# Mutating a nanobody against a bacterial isochorismatase-like domain-containing protein

Target, an isochorismatase-like domain-containing protein: MQNYYLKRDSSYVRYFSALQPGCLDYIIYRCETVVVPNIRLLLCHFRKQGLPVLFLRLCGTDPERNDLHRFFRETYRKGKRAGFDDVYPLAGDRYADIIDEIKPLPSERVIDKTTFSPFTNTAFAMILNESGISTLVLSGLSTSQCVESTARDASDCGYQIIQIEDAQADYDEMSHNSSLFSSQGVCGGFIISTGDYLKAGLAESACLSST

Starting nanobody, numbered sequentially rather than by an antibody scheme: QVQLVESGGGLVQPGGSLRLSCAASGSISEFSFRGWYRQAPGKQRELVAHILGNGLAFYADSVKGRFTISRDNAKNTVYLQMNSLKPEDTAVYYCNELRFKPREGYGGLKLVDESWGQGTQVTVSS

Modelled complex:
């Protein structure tokens, strides 16, 4: 949940809106009205219980974005040629930061990734093992891309997966629903709403905010 | 609705062990969390452990590695094995069941019912 995906003045939002007017309206609206409020509830719960919270950012450090997955790098280059200089901001840019509404605490880990899965070329797996984490509660963007990639890779590594259905979003409802339908039986866990998760008092998981 | 009956509480010395049992009657179950909460005097009720019908278990950090939750589906009973007991584990332990049904579509779970036992006292003192 980074600023450049959600702030209307970002190069990312301006570029994609120029390509296809209204293409981000659904996901931004769902994030503002559903996903962000629900992530805030989850964060409040995890922080009150002293449970681990980890954040993932998609960003690189190479000025030419050569360190990003080819999908993001090619999109950056197309955006730059179209006059949008910063579609995928560098790690030092405030647009790469997590949005203020769910701002990480100083004690909470923020892990930068350069591709869809946080398990690729990062310390993510080591951090999970050192923290004794065995179950991941997943939230963030997008359901069918980074969130699903995280769920499948974490499942392959032996983690139990809880997906919070109303604390994540995709670019449309069909992509969201299809991702959850295809992945639920494979990822070794379950799908539940924010309200029902909190009512069940489920504990002892890491809350993961993916982008 | 489902009736839950706890047993196995009592007085034990520090470092000792107890096994709590929670028998259920009249369960309607496709998916349910069965678990244990505890409430010490003057404190809020807290989750200890719970288990889903597929065997997925969750534990509070304060009991992880010492307590083990298990489920006997044939007897419709959930057990809490408590080892290495500490004075801080002294509380009334309540059995709980949260019943879920999968929604149509991708099968996201929806809470439809909740049941609580009467509680059983566990006291850890020298």

Nothing here has been assayed: all structures and effects on binding are a model's predictions.

## The CDR3 loop and its surroundings

Does the nanobody variant with R103S and K110R bind better than the starting design?

Prediction: No, it does far worse, so the starting design remains the baseline, the best design so far. In CDR3, R103 forms a salt bridge with target E165, while K110 only grazes target D196. The variant cannot be placed reliably on the target. Losing the charge pair is a plausible cause, though the two mutations are not separated.

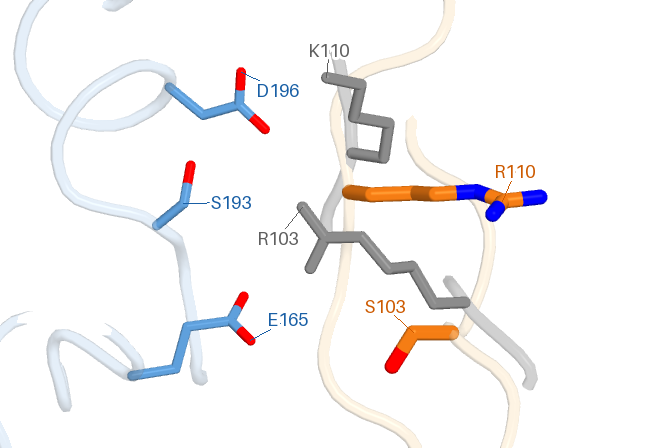
R103S and K110R, with old side chains in gray, new ones in orange, and target E165, S193 and D196 in blue. In every panel, a dashed line is a polar contact in that particular model; the discussion ignores those that don't recur across predictions.

Does binding rise after Y106T?

Prediction: Yes, it rises, and this variant becomes the baseline. The CDR3 tyrosine hydrogen-bonds to target E165 and lies against E165, N177, L180, F181 and I191. Threonine keeps that bond, still packs against target N177 and L180, and adds a backbone-to-backbone hydrogen bond with F181. A smaller hydroxyl-bearing side chain may let the loop settle closer.

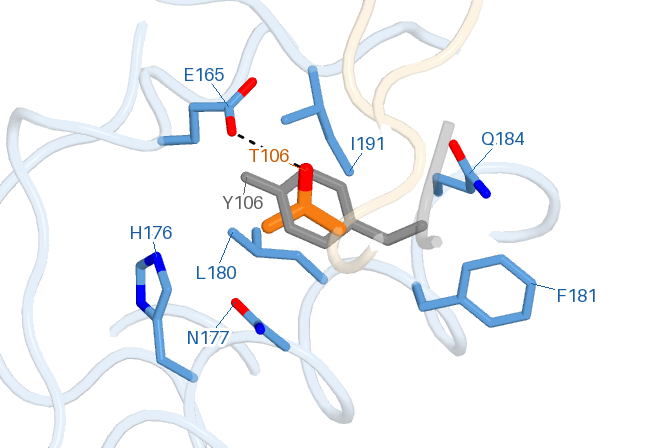
Y106T beside target E165, N177, L180, F181 and I191.

Do L98F and G107M strengthen or weaken the complex?

Prediction: They weaken it greatly and are dropped. In CDR3, L98 rests on target A200, and G107 skims target F181 and Q184. Both mutations add bulk, so crowding is possible, but there is no dependable bound structure to confirm it.

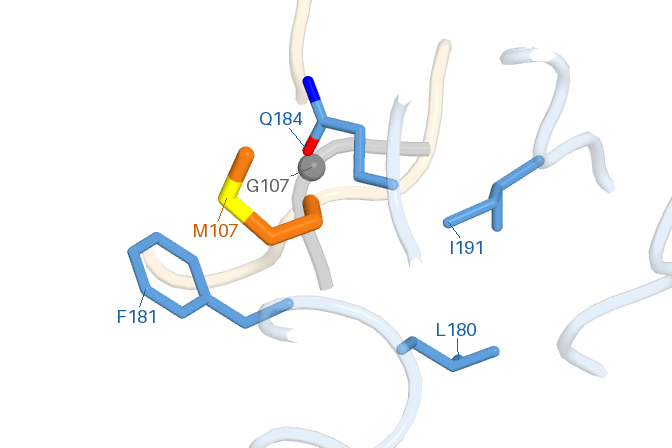
G107M beside target L180, F181, Q184 and I191.

## The surface around target F190 and A200

Does the F33Y and Y59K variant outperform the baseline at binding?

Prediction: No, it underperforms badly, and the baseline stands. F33 in CDR1 sits against the nonpolar target residues F190, A200 and L202, while Y59 in CDR2 hardly reaches target E204. The variant's placement is uncertain. A hydroxyl may be costly to bury in that oily patch, although Y59K could also be responsible.

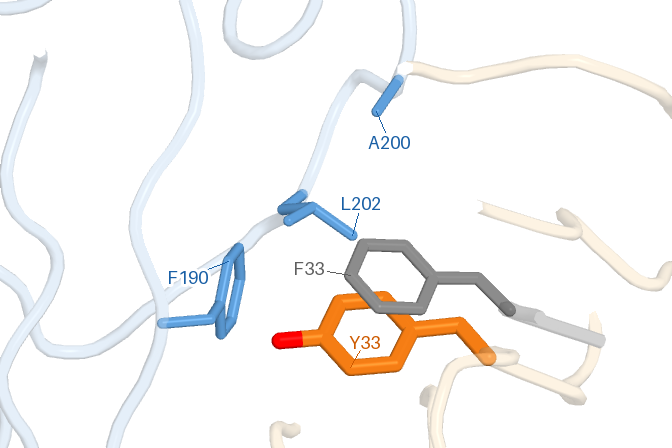
F33Y beside target F190, A200 and L202.

Does binding increase with H50L and L111N?

Prediction: No, it stays about flat, and neither is kept. Either residue at CDR2 position 50 only brushes target A200 and L202. At CDR3 position 111, asparagine retains the backbone hydrogen bond to target D196 and trades packing on D196 and K199 for a hydrogen bond to K199. Binder F33 exchanges target L202 for I192, and binder F58 gains target F190. These gains and losses may cancel.

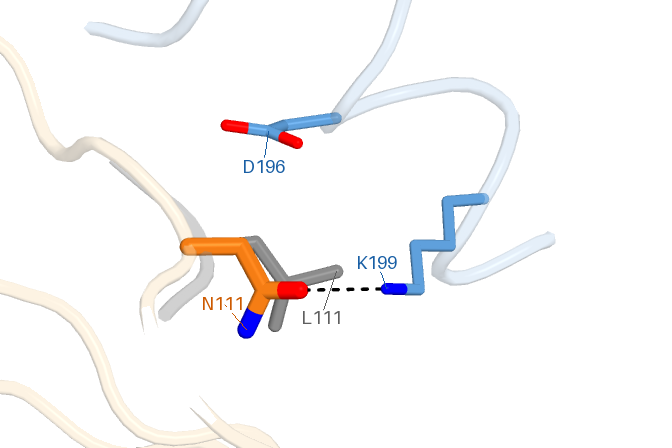
L111N beside target D196 and K199.

Is the complex stronger or weaker with L56M and G105Q?

Prediction: It is stronger, and both join the baseline. In CDR2, L56 packs against target Q160, whereas the longer, flexible methionine reaches F190 as well. Q105 in CDR3, like the glycine, has little contact with target N177 and F181. Binder R103 also gains packing against target E165. Covering the F190 ring may help, but neither mutation is tested alone.

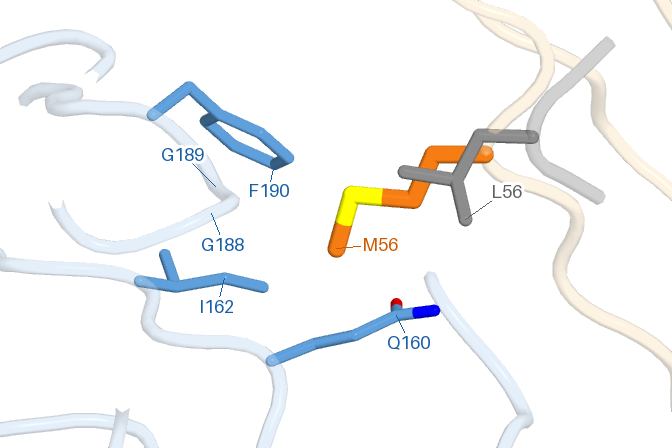
L56M beside target Q160, I162 and F190.

Does the variant carrying F58V, Y59I and L98T bind better than the baseline?

Prediction: No, it does much worse and is discarded. The F58 ring in CDR2 spans target I162, L202 and E204, but valine reaches only E204. Position 59 loses its faint contact with target A203 and E204, and T98 loses leucine's hold on target A200. Binder F100 also leaves target D196. The combined loss of nonpolar packing is a likely explanation.

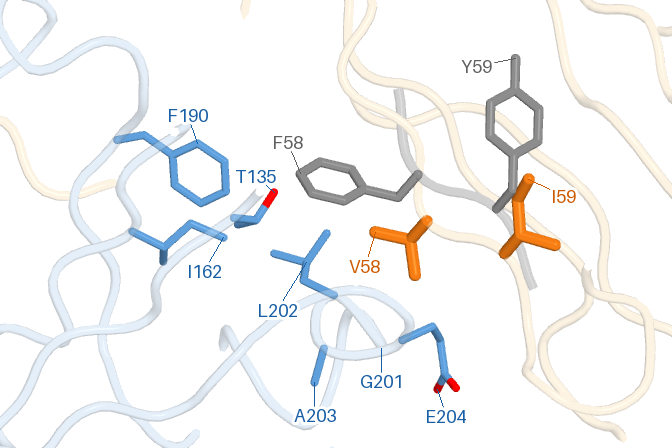
F58V and Y59I beside target I162, L202, A203 and E204.

## Around target E165 and D196

Does binding rise after F100N and T106V?

Prediction: No, it falls steeply, so the baseline holds. F100 in CDR3 lies against target I192 and D196, and asparagine is smaller and polar. Valine resembles T106 in shape but has no hydroxyl to offer target E165. That missing group is a reasonable suspect, though the variant yields no trustworthy complex and the mutations come together.

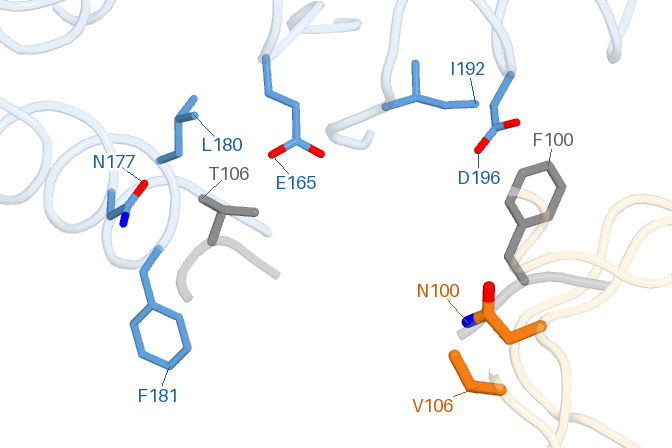
F100N and T106V, laid onto the baseline's pose, beside target E165, N177, I192 and D196.

Do R103M and L111R strengthen or weaken the complex?

Prediction: They weaken it severely, and neither is retained. Methionine cannot replace the salt bridge from R103 to target E165. L111 bonds through its backbone to target D196 and leans on K199, whose positive charge might repel an arginine. Both explanations are tentative, since the variant's binding arrangement is unresolved.

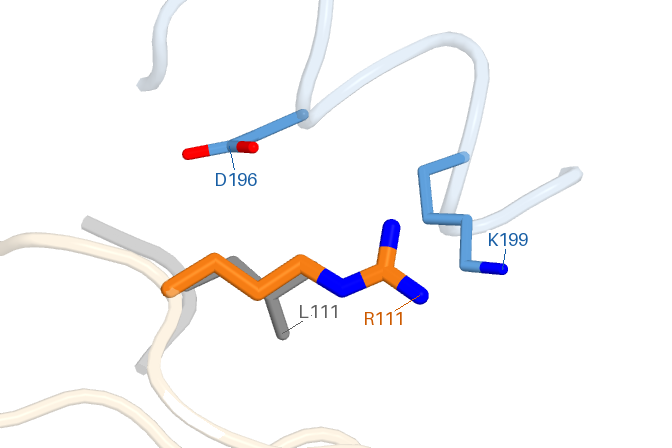
L111R, laid onto the baseline's pose, beside target D196 and K199.

Does the H50Y, M56S and F100K variant outperform the baseline?

Prediction: No, it falls far short and is set aside. In this baseline, H50 hydrogen-bonds to the backbone of target A200, M56 covers target Q160 and F190, and F100 meets target I192 and D196. The new contacts cannot be assigned with confidence. Added bulk at 50, lost reach at 56 or new charge at 100 could each contribute.

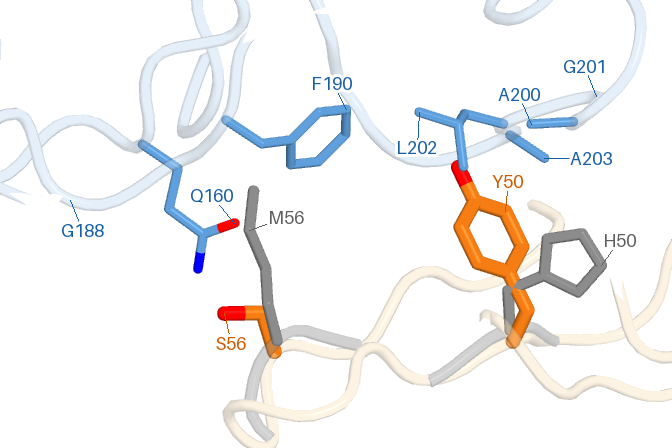
M56S and H50Y, laid onto the baseline's pose, beside target Q160, F190 and A200.

## Target Q184 and the neighboring strands

Does binding increase with P102R?

Prediction: No, it stays roughly level, leaving the baseline unchanged. P102 in CDR3 has no lasting contact with the target, and arginine merely grazes target Q184, apparently too lightly to matter.

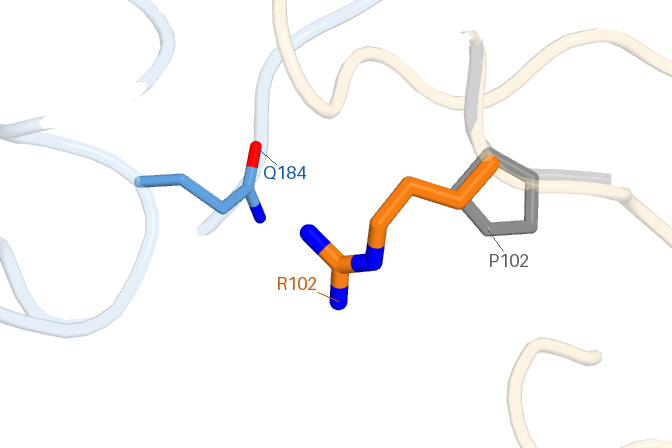
P102R beside target Q184.

Is the complex stronger or weaker with F33I, A57L and P102R?

Prediction: It is stronger, and all three are carried forward. I33 gives up phenylalanine's packing on target F190, A200 and L202, only skimming the last two. L57 in CDR2 loses alanine's slight touch on target E204, and R102 again brushes target Q184. Binder H50 loses its bond to target A200, while binder F58 and F100 leave target I162 and D196, respectively. These contacts do not explain the improvement.

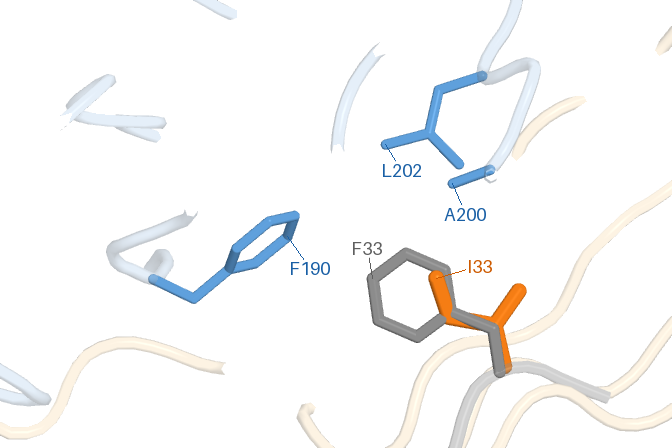
F33I beside target F190, A200 and L202.

Does the F31R, L98S and R103N variant bind better than the baseline?

Prediction: No, it underperforms by a wide margin and is dropped. R31 in CDR1 loses phenylalanine's light contact with target F190, and S98 loses leucine's packing on target A200. N103 reduces the salt bridge with target E165 to a hydrogen bond. Binder F58 regains target I162, but the losses seem to outweigh it.

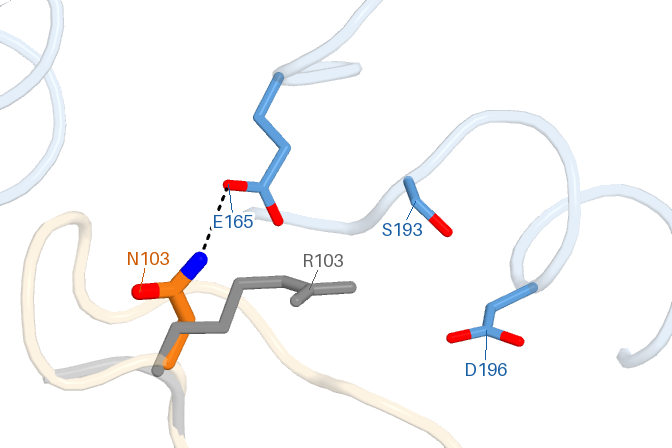
R103N beside target E165, S193 and D196.

Does binding rise after M56Q and T106Q?

Prediction: No, it drops sharply, and the baseline stays. M56 packs against target Q160, I162 and F190, while T106 bonds to target E165 and F181 and touches N177 and L180. No reliable complex emerges. Glutamine may be too polar at 56, or unable to reproduce the hydroxyl's bonding geometry at 106.

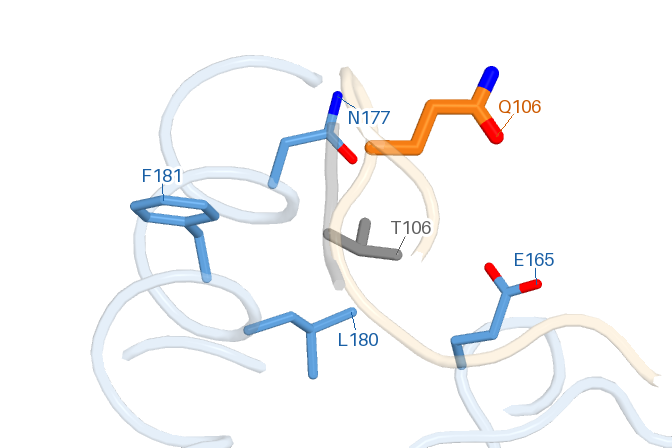
T106Q beside target E165, N177, L180 and F181.

Do F100G and L109Y strengthen or weaken the complex?

Prediction: They strengthen it, and both are kept. Glycine abandons the contact between F100 and target I192. Y109 in CDR3 picks up I192 while preserving leucine's packing on target F190 and its backbone bond with I191, so one ring may be taking over from another. Binder I33 and F58 gain packing on target F190 and I162, respectively, and the backbone of binder L57 bonds to target Q160. The credit belongs to the pair of mutations.

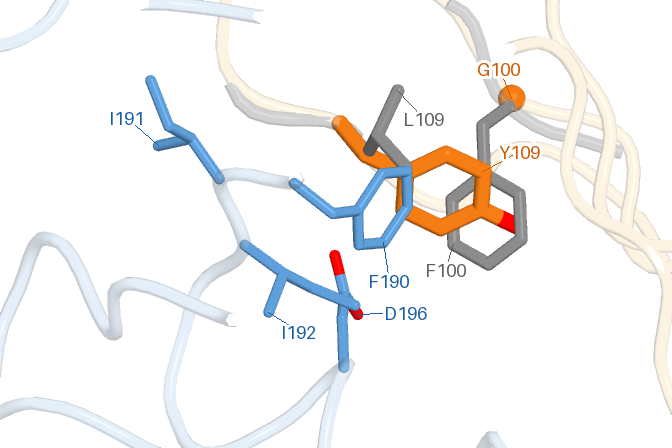
L109Y and F100G beside target F190, I191, I192 and D196.

## The whole interface

This last variant is the best overall. It carries F33I, L56M, A57L, F100G, P102R, G105Q, Y106T and L109Y, has a confidently modelled interface, and is predicted to bind far better than the start.

Its sequence: QVQLVESGGGLVQPGGSLRLSCAASGSISEFSIRGWYRQAPGKQRELVAHILGNGMLFYADSVKGRFTISRDNAKNTVYLQMNSLKPEDTAVYYCNELRGKRREQTGGYKLVDESWGQGTQVTVSS

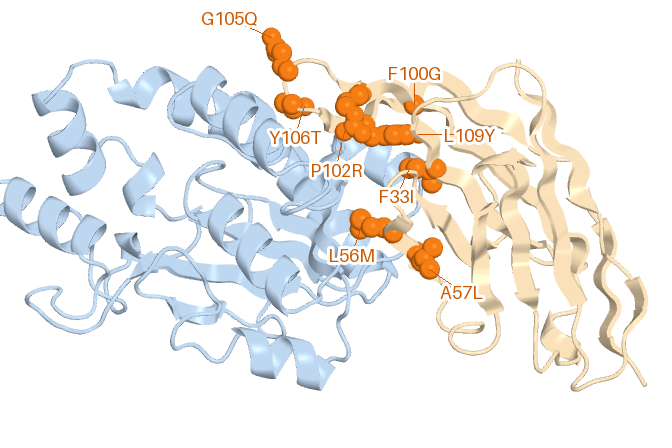
The final complex, with the target in pale blue, the binder in pale orange and side chains that differ from the start as orange spheres.

The predictions favor a binder that covers the target's nonpolar surface around I162, F190, I192, A200 and L202. On the binder, that means aliphatic side chains at 33, 52 and 98, methionine at 56, an aromatic ring at 58, and tyrosine at 109 paired with glycine at 100.

They also favor meeting target E165 with a positive charge at 103 and a compact hydroxyl-bearing residue at 106, where threonine gives the only gain traced to a single mutation. Backbone hydrogen bonds join binder positions 57, 106, 109 and 111 to target Q160, F181, I191 and D196, respectively. Binder R102 and Q105 add hydrogen bonds to target Q184 and N177.

The predictions disfavor variants that remove the charge at 103 or the hydroxyl at 106, shrink F58, replace L98, or put polar residues at 56. Each of these changes comes with other mutations, so treat them as risks to avoid whose individual costs are unknown.